# Fitting a minibinder to a phosphotransferase EIIB domain

The binder covers two neighbouring helical stretches of its target, a largely nonpolar patch bordered by lysines and an arginine. The target is a phosphotransferase system EIIB component type 2/3 domain-containing protein from Bacilli.

Target sequence: MKRKRIYVCCGTGIATSTVIVKKVSEFLDENNVQYDISQYIVSDIPSKVANKKPDVVISSTTISSDLGDVPVVLGRSFLTGIGKDKTKQEIREILGF

Starting binder, 86 residues: SNEEEFEQLADNIVDDIPEAFEEFREARKARGGKKGLSKEEERELRRKFRRILRKYRKPIKKLSPEQRAQIMEMVKDLFDTLVEMV

Predicted starting complex, target first:
Amino acid sequence: MKRKRIYVCCGTGIATSTVIVKKVSEFLDENNVQYDISQYIVSDIPSKVANKKPDVVISSTTISSDLGDVPVVLGRSFLTGIGKDKTKQEIREILGF
Amino acid sequence: SNEEEFEQLADNIVDDIPEAFEEFREARKARGGKKGLSKEEERELRRKFRRILRKYRKPIKKLSPEQRAQIMEMVKDLFDTLVEMV
Repeated sequence: MKRKRIYVCCGTGIATSTVIVKKVSEFLDENNVQYDISQYIVSDIPSKVANKKPDVVISSTTISSDLGDVPVVLGRSFLTGIGKDKTKQEIREILGF
Repeated sequence: SNEEEFEQLADNIVDDIPEAFEEFREARKARGGKKGLSKEEERELRRKFRRILRKYRKPIKKLSPEQRAQIMEMVKDLFDTLVEMV
């Protein structure tokens, strides 16, 4: 299985994206997925994606920019705990595990 | 629907909690706070989170006992996770 490149982003609050990173890392570790996670501010995402394409972007907020064929997952369920299974299934389907 | 209102309340709280934590962390940093929370700092942060819950006391009172338990568990989980950043 190929190592997965994951970008996590939020509006302005780094604490929010750090929580999402922790929860996503726990989920991927439980499933023995190899990955690299980078945190970015939402405004930086278009340039980061253009520079080095990730397998998925996980965001605390909607992203208005068109990221082409890069899937975007809204990760608020990792914060609330509500609907987390649906979000996890979406990530499984995107990453192929 | 009632489920949508519950989810919106949870969303509002998860916006407020990390913001209050960032304010707390910046204030600690400005006064030279050391790595890790003291007992007094932990109590201060818990008071800030309780204040947020009081802000939403009316919609929280409308929730079922199960939904209220979910809100309380969400706040506890956020607290535990966020304090690791200190």

All structures here are predicted, and the binding outcomes are computed from them, not measured. Every edit is made to the binder, starting from the running best.

## Where binder helices 1 and 3 meet the target

Problem: Would a design with valine 14 to isoleucine, methionine 74 to serine and glutamate 84 to aspartate bind less well than the start?

Solution: Yes, far less well in the prediction. Ile14 still meets target Leu79 and Thr80, and Ser74 adds a hydrogen bond to the latter's backbone. The shorter Asp84, however, loses the salt bridge to target Lys22.

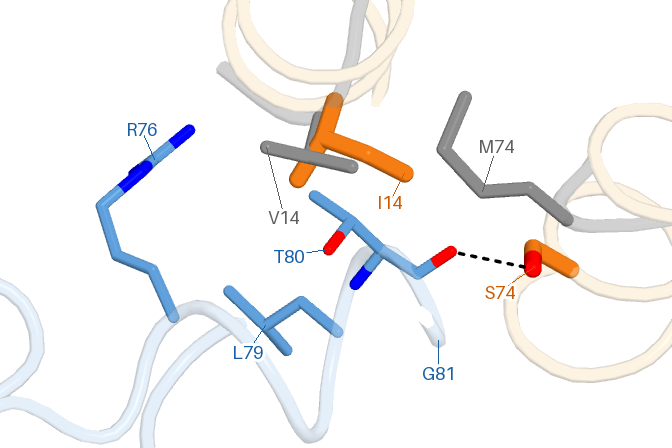
Valine 14 to isoleucine and methionine 74 to serine (old gray, new orange), with target Leu79 and Thr80 (blue). Dashes in these pictures mark polar contacts in a single prediction; some don't hold up in repeat predictions, and the text doesn't count them.

Problem: Will the target be bound less tightly after aspartate 77 to tryptophan and glutamate 84 to glutamine?

Solution: Yes, predicted binding is far weaker, with no reliable pose. The original acids pair with target Lys23 and Lys22, so losing both charges may be costly.

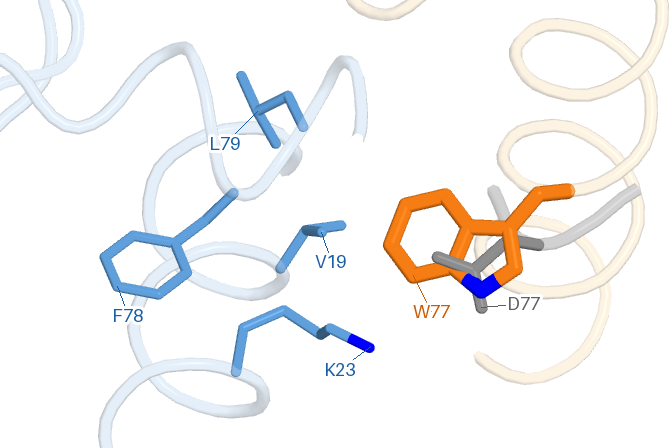
Aspartate 77 to tryptophan, with target Val19 and Lys23.

Problem: Are glutamate 7 to aspartate, methionine 74 to glutamine and leucine 78 to phenylalanine predicted to be an improvement?

Solution: No, a large step backward. The original residues touch target Ile82, Thr80 and, faintly, Val19 and Leu79. The design cannot be placed with confidence, leaving the cause open.

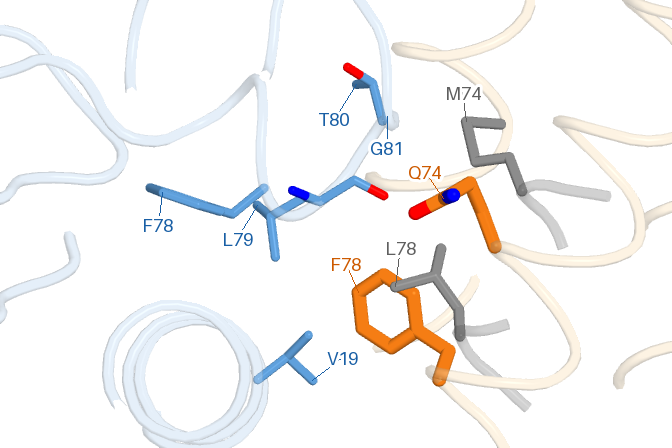
Methionine 74 to glutamine and leucine 78 to phenylalanine, with target Val19, Leu79 and Thr80.

Problem: Would changing alanine 10, valine 14 and leucine 82 all to tryptophan weaken binding?

Solution: Yes, greatly, as modelled, and no dependable pose emerges. Three bulky rings probably cannot fit where smaller side chains meet target Thr80, Leu79, Ala15 and Val19.

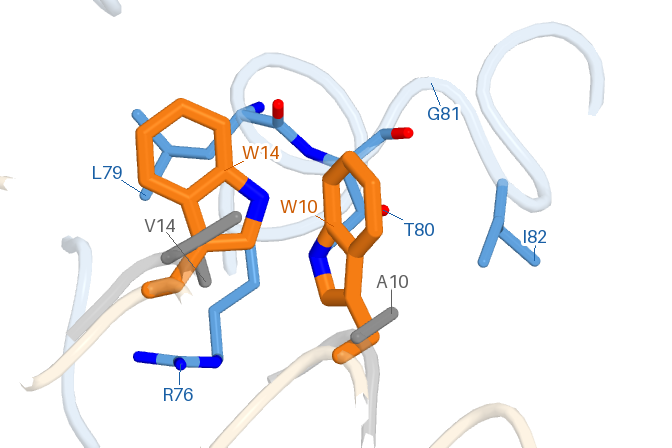
Alanine 10 and valine 14 to tryptophan, laid onto the earlier pose, with target Leu79 and Thr80.

Problem: Will the target be bound less tightly after phenylalanine 6 to asparagine, aspartate 77 to glutamate and leucine 82 to tyrosine?

Solution: Yes, far less tightly, by prediction. Positions 6 and 77 keep their partners, but position 82 loses target Val19, and binder Thr81 loses target Lys22. Tyrosine may be too large here.

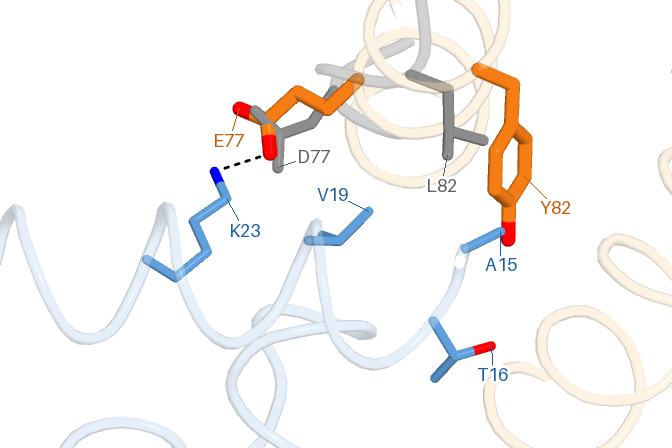
Leucine 82 to tyrosine and aspartate 77 to glutamate, with target Ala15, Val19 and Lys23.

## Along binder helix 1 and its neighbours

Problem: Are phenylalanine 6 to histidine, glutamate 7 to leucine and aspartate 11 to asparagine predicted to improve on the running best?

Solution: Yes, an improvement, and all three carry forward. His6 and Leu7 stay against target Ile82, while Asn11 trades a salt bridge to target Arg76 for a hydrogen bond and keeps the backbone bond. Binder Gln70 newly reaches target Thr80 and Ile82. No single edit can take the credit.

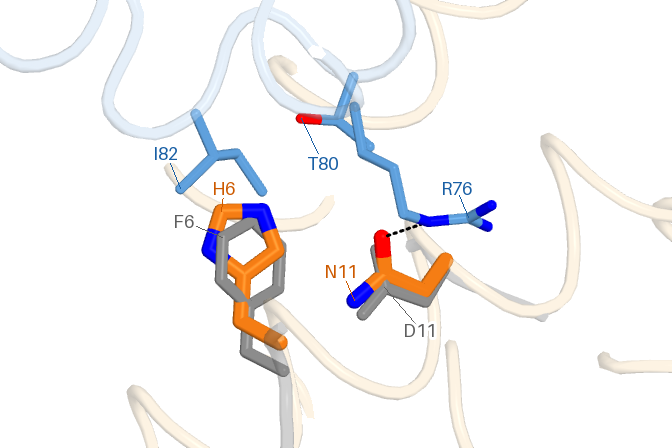
Aspartate 11 to asparagine and phenylalanine 6 to histidine, with target Arg76 and Ile82.

Problem: Would a design with valine 14 to proline, glutamate 84 to aspartate and methionine 85 to arginine bind less well?

Solution: Yes, far less well as computed, and its placement is uncertain. Proline may disrupt helix 1 opposite target Leu79, while arginine puts a charge where methionine packs.

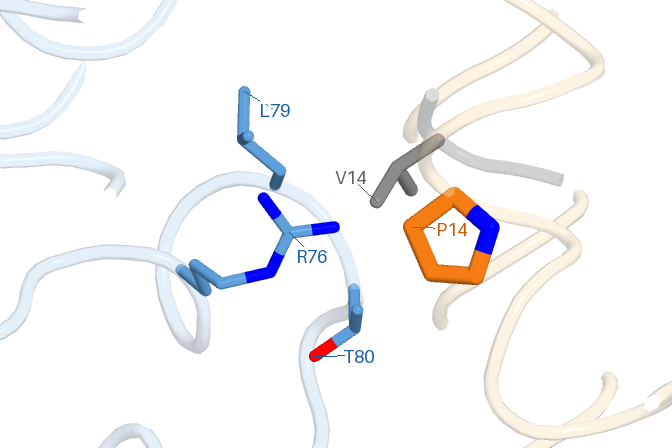
Valine 14 to proline, laid onto the earlier pose, with target Leu79 and Thr80.

Problem: Will binding loosen after asparagine 11 to histidine, glutamate 22 to isoleucine and methionine 85 to serine?

Solution: Yes, the predicted loss is large. His11 keeps only the backbone hydrogen bond of the two to target Arg76. Ile22 cannot bond to target Ala15's backbone as glutamate does, and little Ser85 only grazes target Thr18.

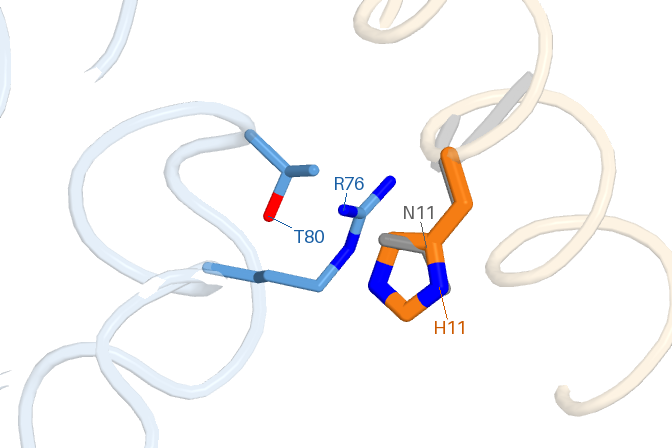
Asparagine 11 to histidine, with target Arg76 and Thr80.

Problem: Are leucine 7 to glutamate and glutamine 8 to arginine predicted to be an improvement?

Solution: No, a large step backward. Position 7 still touches target Ile82 and position 8 still has no steady partner, so the contacts do not explain it.

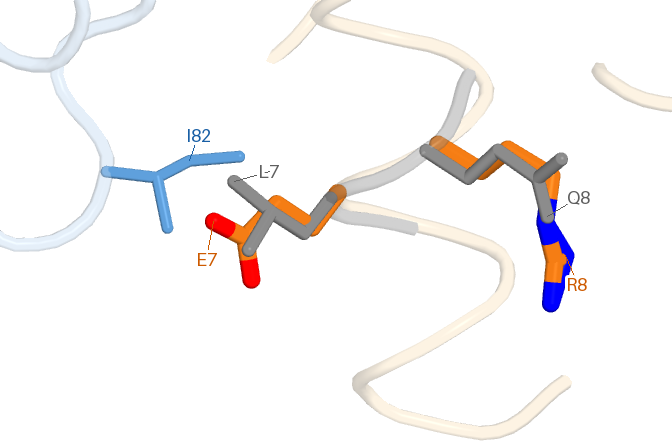
Leucine 7 to glutamate and glutamine 8 to arginine, with target Ile82.

## Around target Arg76 to Ile82

Problem: Would a design with histidine 6 to methionine and glutamine 70 to histidine bind less well?

Solution: No, about as well in the model, and the running best stays. Both new residues meet target Ile82, and His70 preserves the hydrogen bond to target Thr80's backbone.

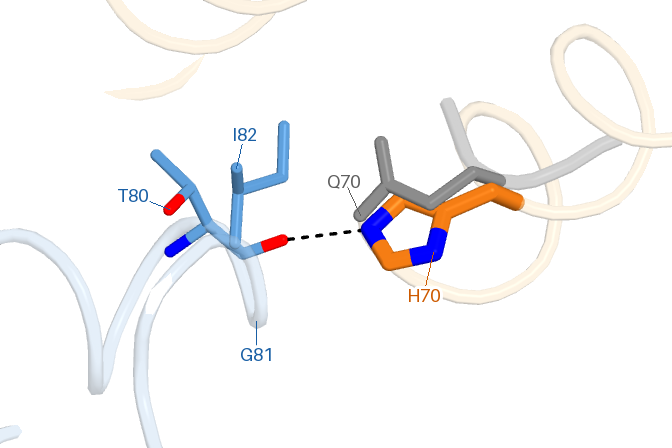
Glutamine 70 to histidine, with target Thr80, Gly81 and Ile82.

Problem: Will the target be bound less tightly after glutamate 19 to asparagine and glutamine 70 to serine?

Solution: Yes, less tightly, as predicted. Ser70 seems too short to reach target Thr80 and Ile82, while Asn19 removes a negative charge and only brushes target Thr12. Either edit could matter.

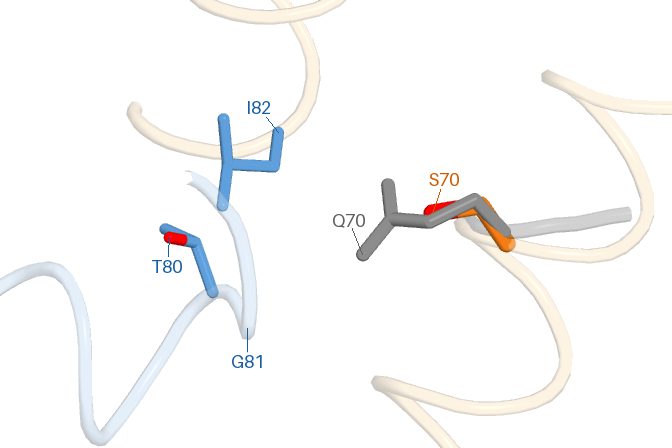
Glutamine 70 to serine, with target Thr80 and Ile82.

Problem: Are glutamate 19 to tyrosine and methionine 74 to glutamine predicted to improve on the running best?

Solution: No, they fall far behind. Tyr19 finds no lasting partner. Gln74 gains a hydrogen bond to target Leu79's backbone, but binder Gln70 loses its contacts. The packing against target Thr80 may favor nonpolar methionine.

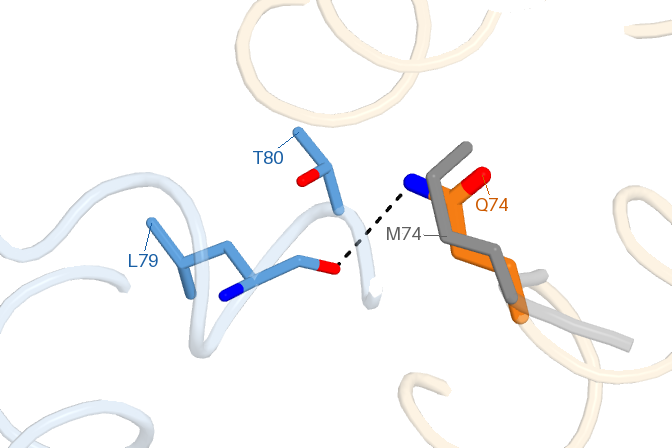
Methionine 74 to glutamine, with target Leu79 and Thr80.

Problem: Would changing asparagine 11 and glutamate 19 both to lysine weaken binding?

Solution: Yes, sharply, in the prediction. Lys11 touches target Arg76 without either hydrogen bond, and their like charges probably repel. Lys19 has no consistent contact.

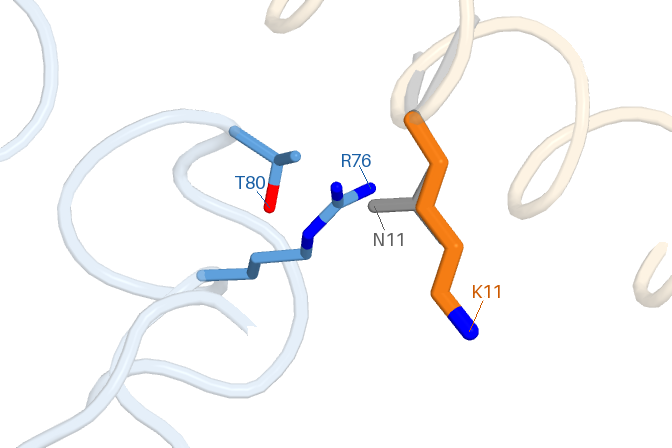
Asparagine 11 to lysine, with target Arg76 and Thr80.

## Across the patch from target Ala15 to Thr80

Problem: Will the target be bound less tightly after leucine 7 to glutamate and proline 18 to alanine?

Solution: No, more tightly as modelled, and both edits carry forward. Glu7 still meets target Ile82. Ala18 touches target Thr16 more lightly than proline does, yet binder Arg25 and Leu78 now rest on target Ile14 and Val19. Since Glu7 also appears in a much poorer design, removing proline from the helix is the likelier cause.

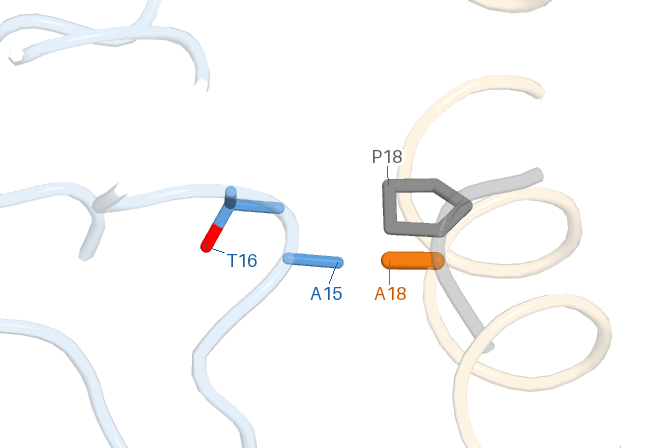
Proline 18 to alanine, with target Ala15 and Thr16.

Problem: Are valine 14 to aspartate and methionine 74 to isoleucine predicted to be an improvement?

Solution: No, a large step backward, with no trustworthy pose. Burying a charge against target Leu79 is probably costly, and branched isoleucine may fit target Thr80 poorly.

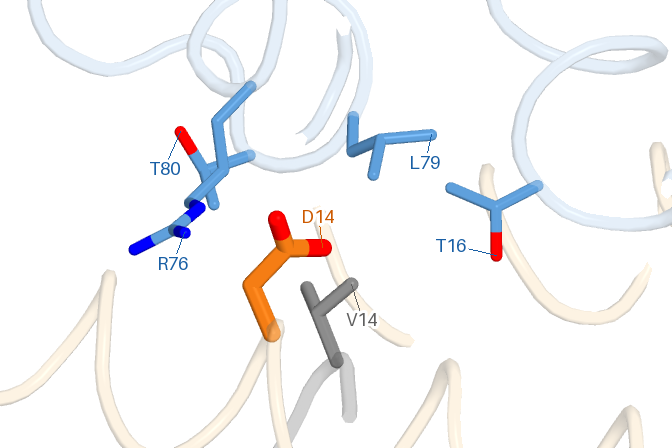
Valine 14 to aspartate, with target Leu79 and Thr80.

Problem: Would a design with valine 14 to alanine and aspartate 77 to glutamate bind less well?

Solution: Yes, far less well, as computed. Glu77 keeps the salt bridge to target Lys23, but Ala14 loses target Thr80, and binder Arg25 and Gln70 disengage. Alanine may underfill valine's space.

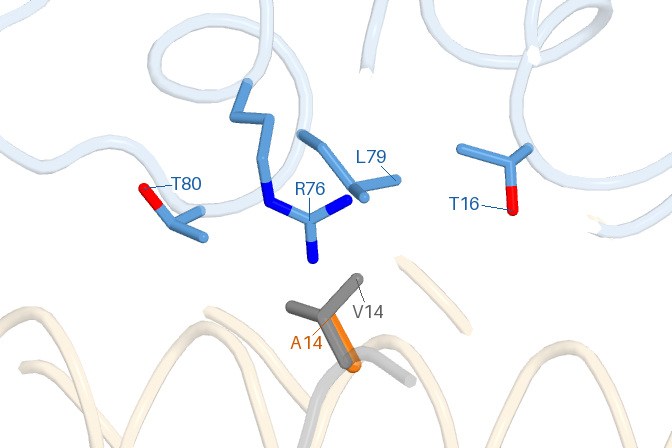
Valine 14 to alanine, with target Leu79 and Thr80.

Problem: Will binding loosen after histidine 6 to methionine and glutamate 22 to threonine?

Solution: Yes, predicted binding weakens. Met6, tolerated earlier, stays on target Ile82. The likelier cause is Thr22, which lacks glutamate's hydrogen bonds to the backbone of target Ile14 and Ala15. Binder Arg25 and Gln70 also lose contact.

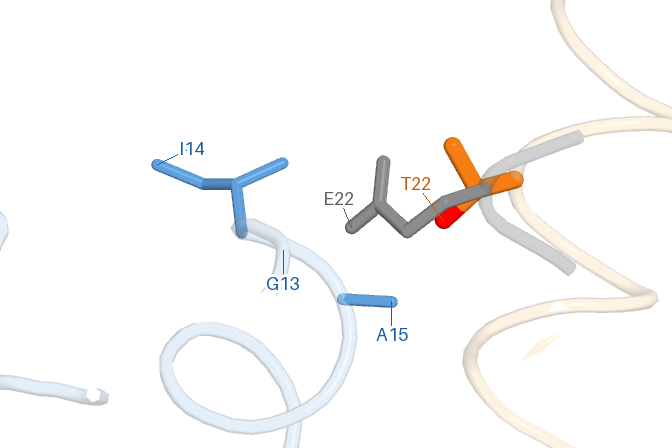
Glutamate 22 to threonine, with target Gly13, Ile14 and Ala15.

Problem: Are alanine 10 to phenylalanine, alanine 18 to valine and methionine 85 to glutamine predicted to be an improvement?

Solution: No, a large setback. Phe10 adds contact with target Ile82, Val18 grazes target Thr16, and Gln85 keeps target Thr18. However, binder Glu22 and Gln70 each lose a hydrogen bond, perhaps because the extra bulk shifts the binder.

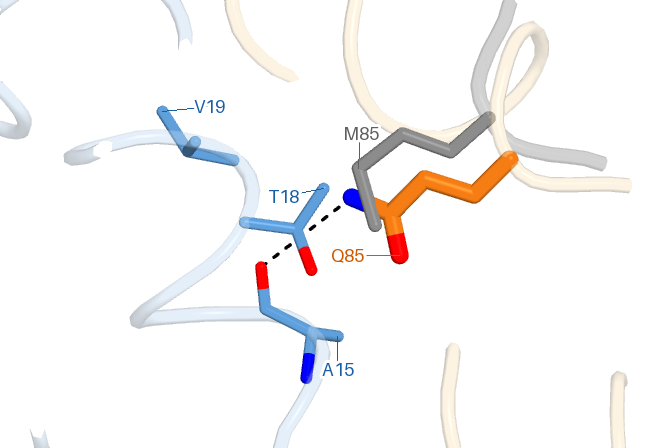
Methionine 85 to glutamine, with target Ala15, Thr18 and Val19.

Problem: Would a design with glutamate 7 to leucine, glutamine 70 to alanine and glutamate 84 to isoleucine bind less well?

Solution: No, about as well by prediction, and the running best stays. Leu7 keeps target Ile82, while Ala70 loses target Thr80 and Ile82, and Ile84 loses target Lys22. Those contacts appear dispensable in this combination.

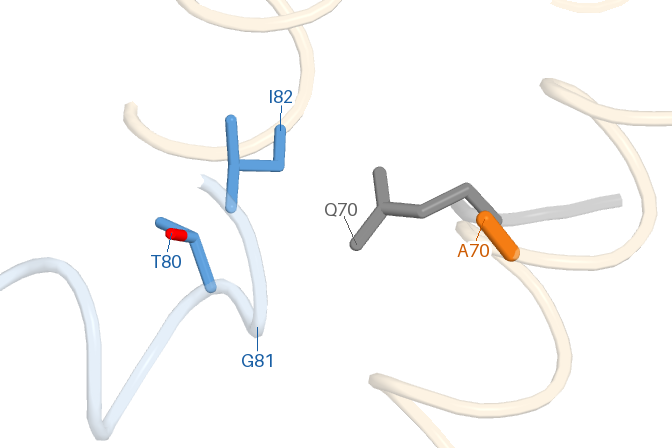
Glutamine 70 to alanine, with target Thr80 and Ile82.

## The whole interface

The best design overall: SNEEEHEQLANNIVDDIAEAFEEFREARKARGGKKGLSKEEERELRRKFRRILRKYRKPIKKLSPEQRAQIMEMVKDLFDTLVEMV

It is predicted to bind far better than the start and carries phenylalanine 6 to histidine, aspartate 11 to asparagine and proline 18 to alanine. Position 7 is back to glutamate.

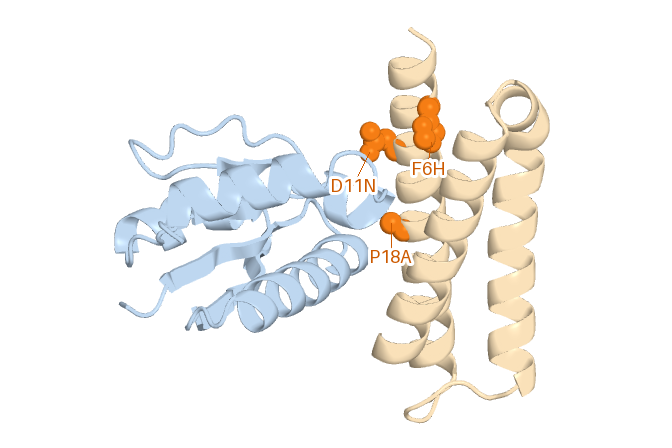
The final complex, target pale blue and binder pale orange, with side chains that differ from the start as orange spheres.

The predictions favor a closely fitted nonpolar centre: binder Ala10, Val14 and Met74 over target Leu79 and Thr80, and binder Leu78, Leu82 and Met85 over target Ala15, Thr18 and Val19. Around it, they favor binder Asn11 and Asp15 at target Arg76, binder Asp77 at target Lys23, and binder Glu22 reaching the backbone of target Ile14 and Ala15. Helix-friendly alanine appears to suit binder position 18, while positions 6, 7, 70 and 84 tolerate some variety.

Because the edits come in groups, each preference is an inference. The predictions argue against large aromatics in the centre, replacing binder Val14 or Met74, proline within helix 1, a positive charge facing target Arg76, and removing both acids opposite the target's lysines.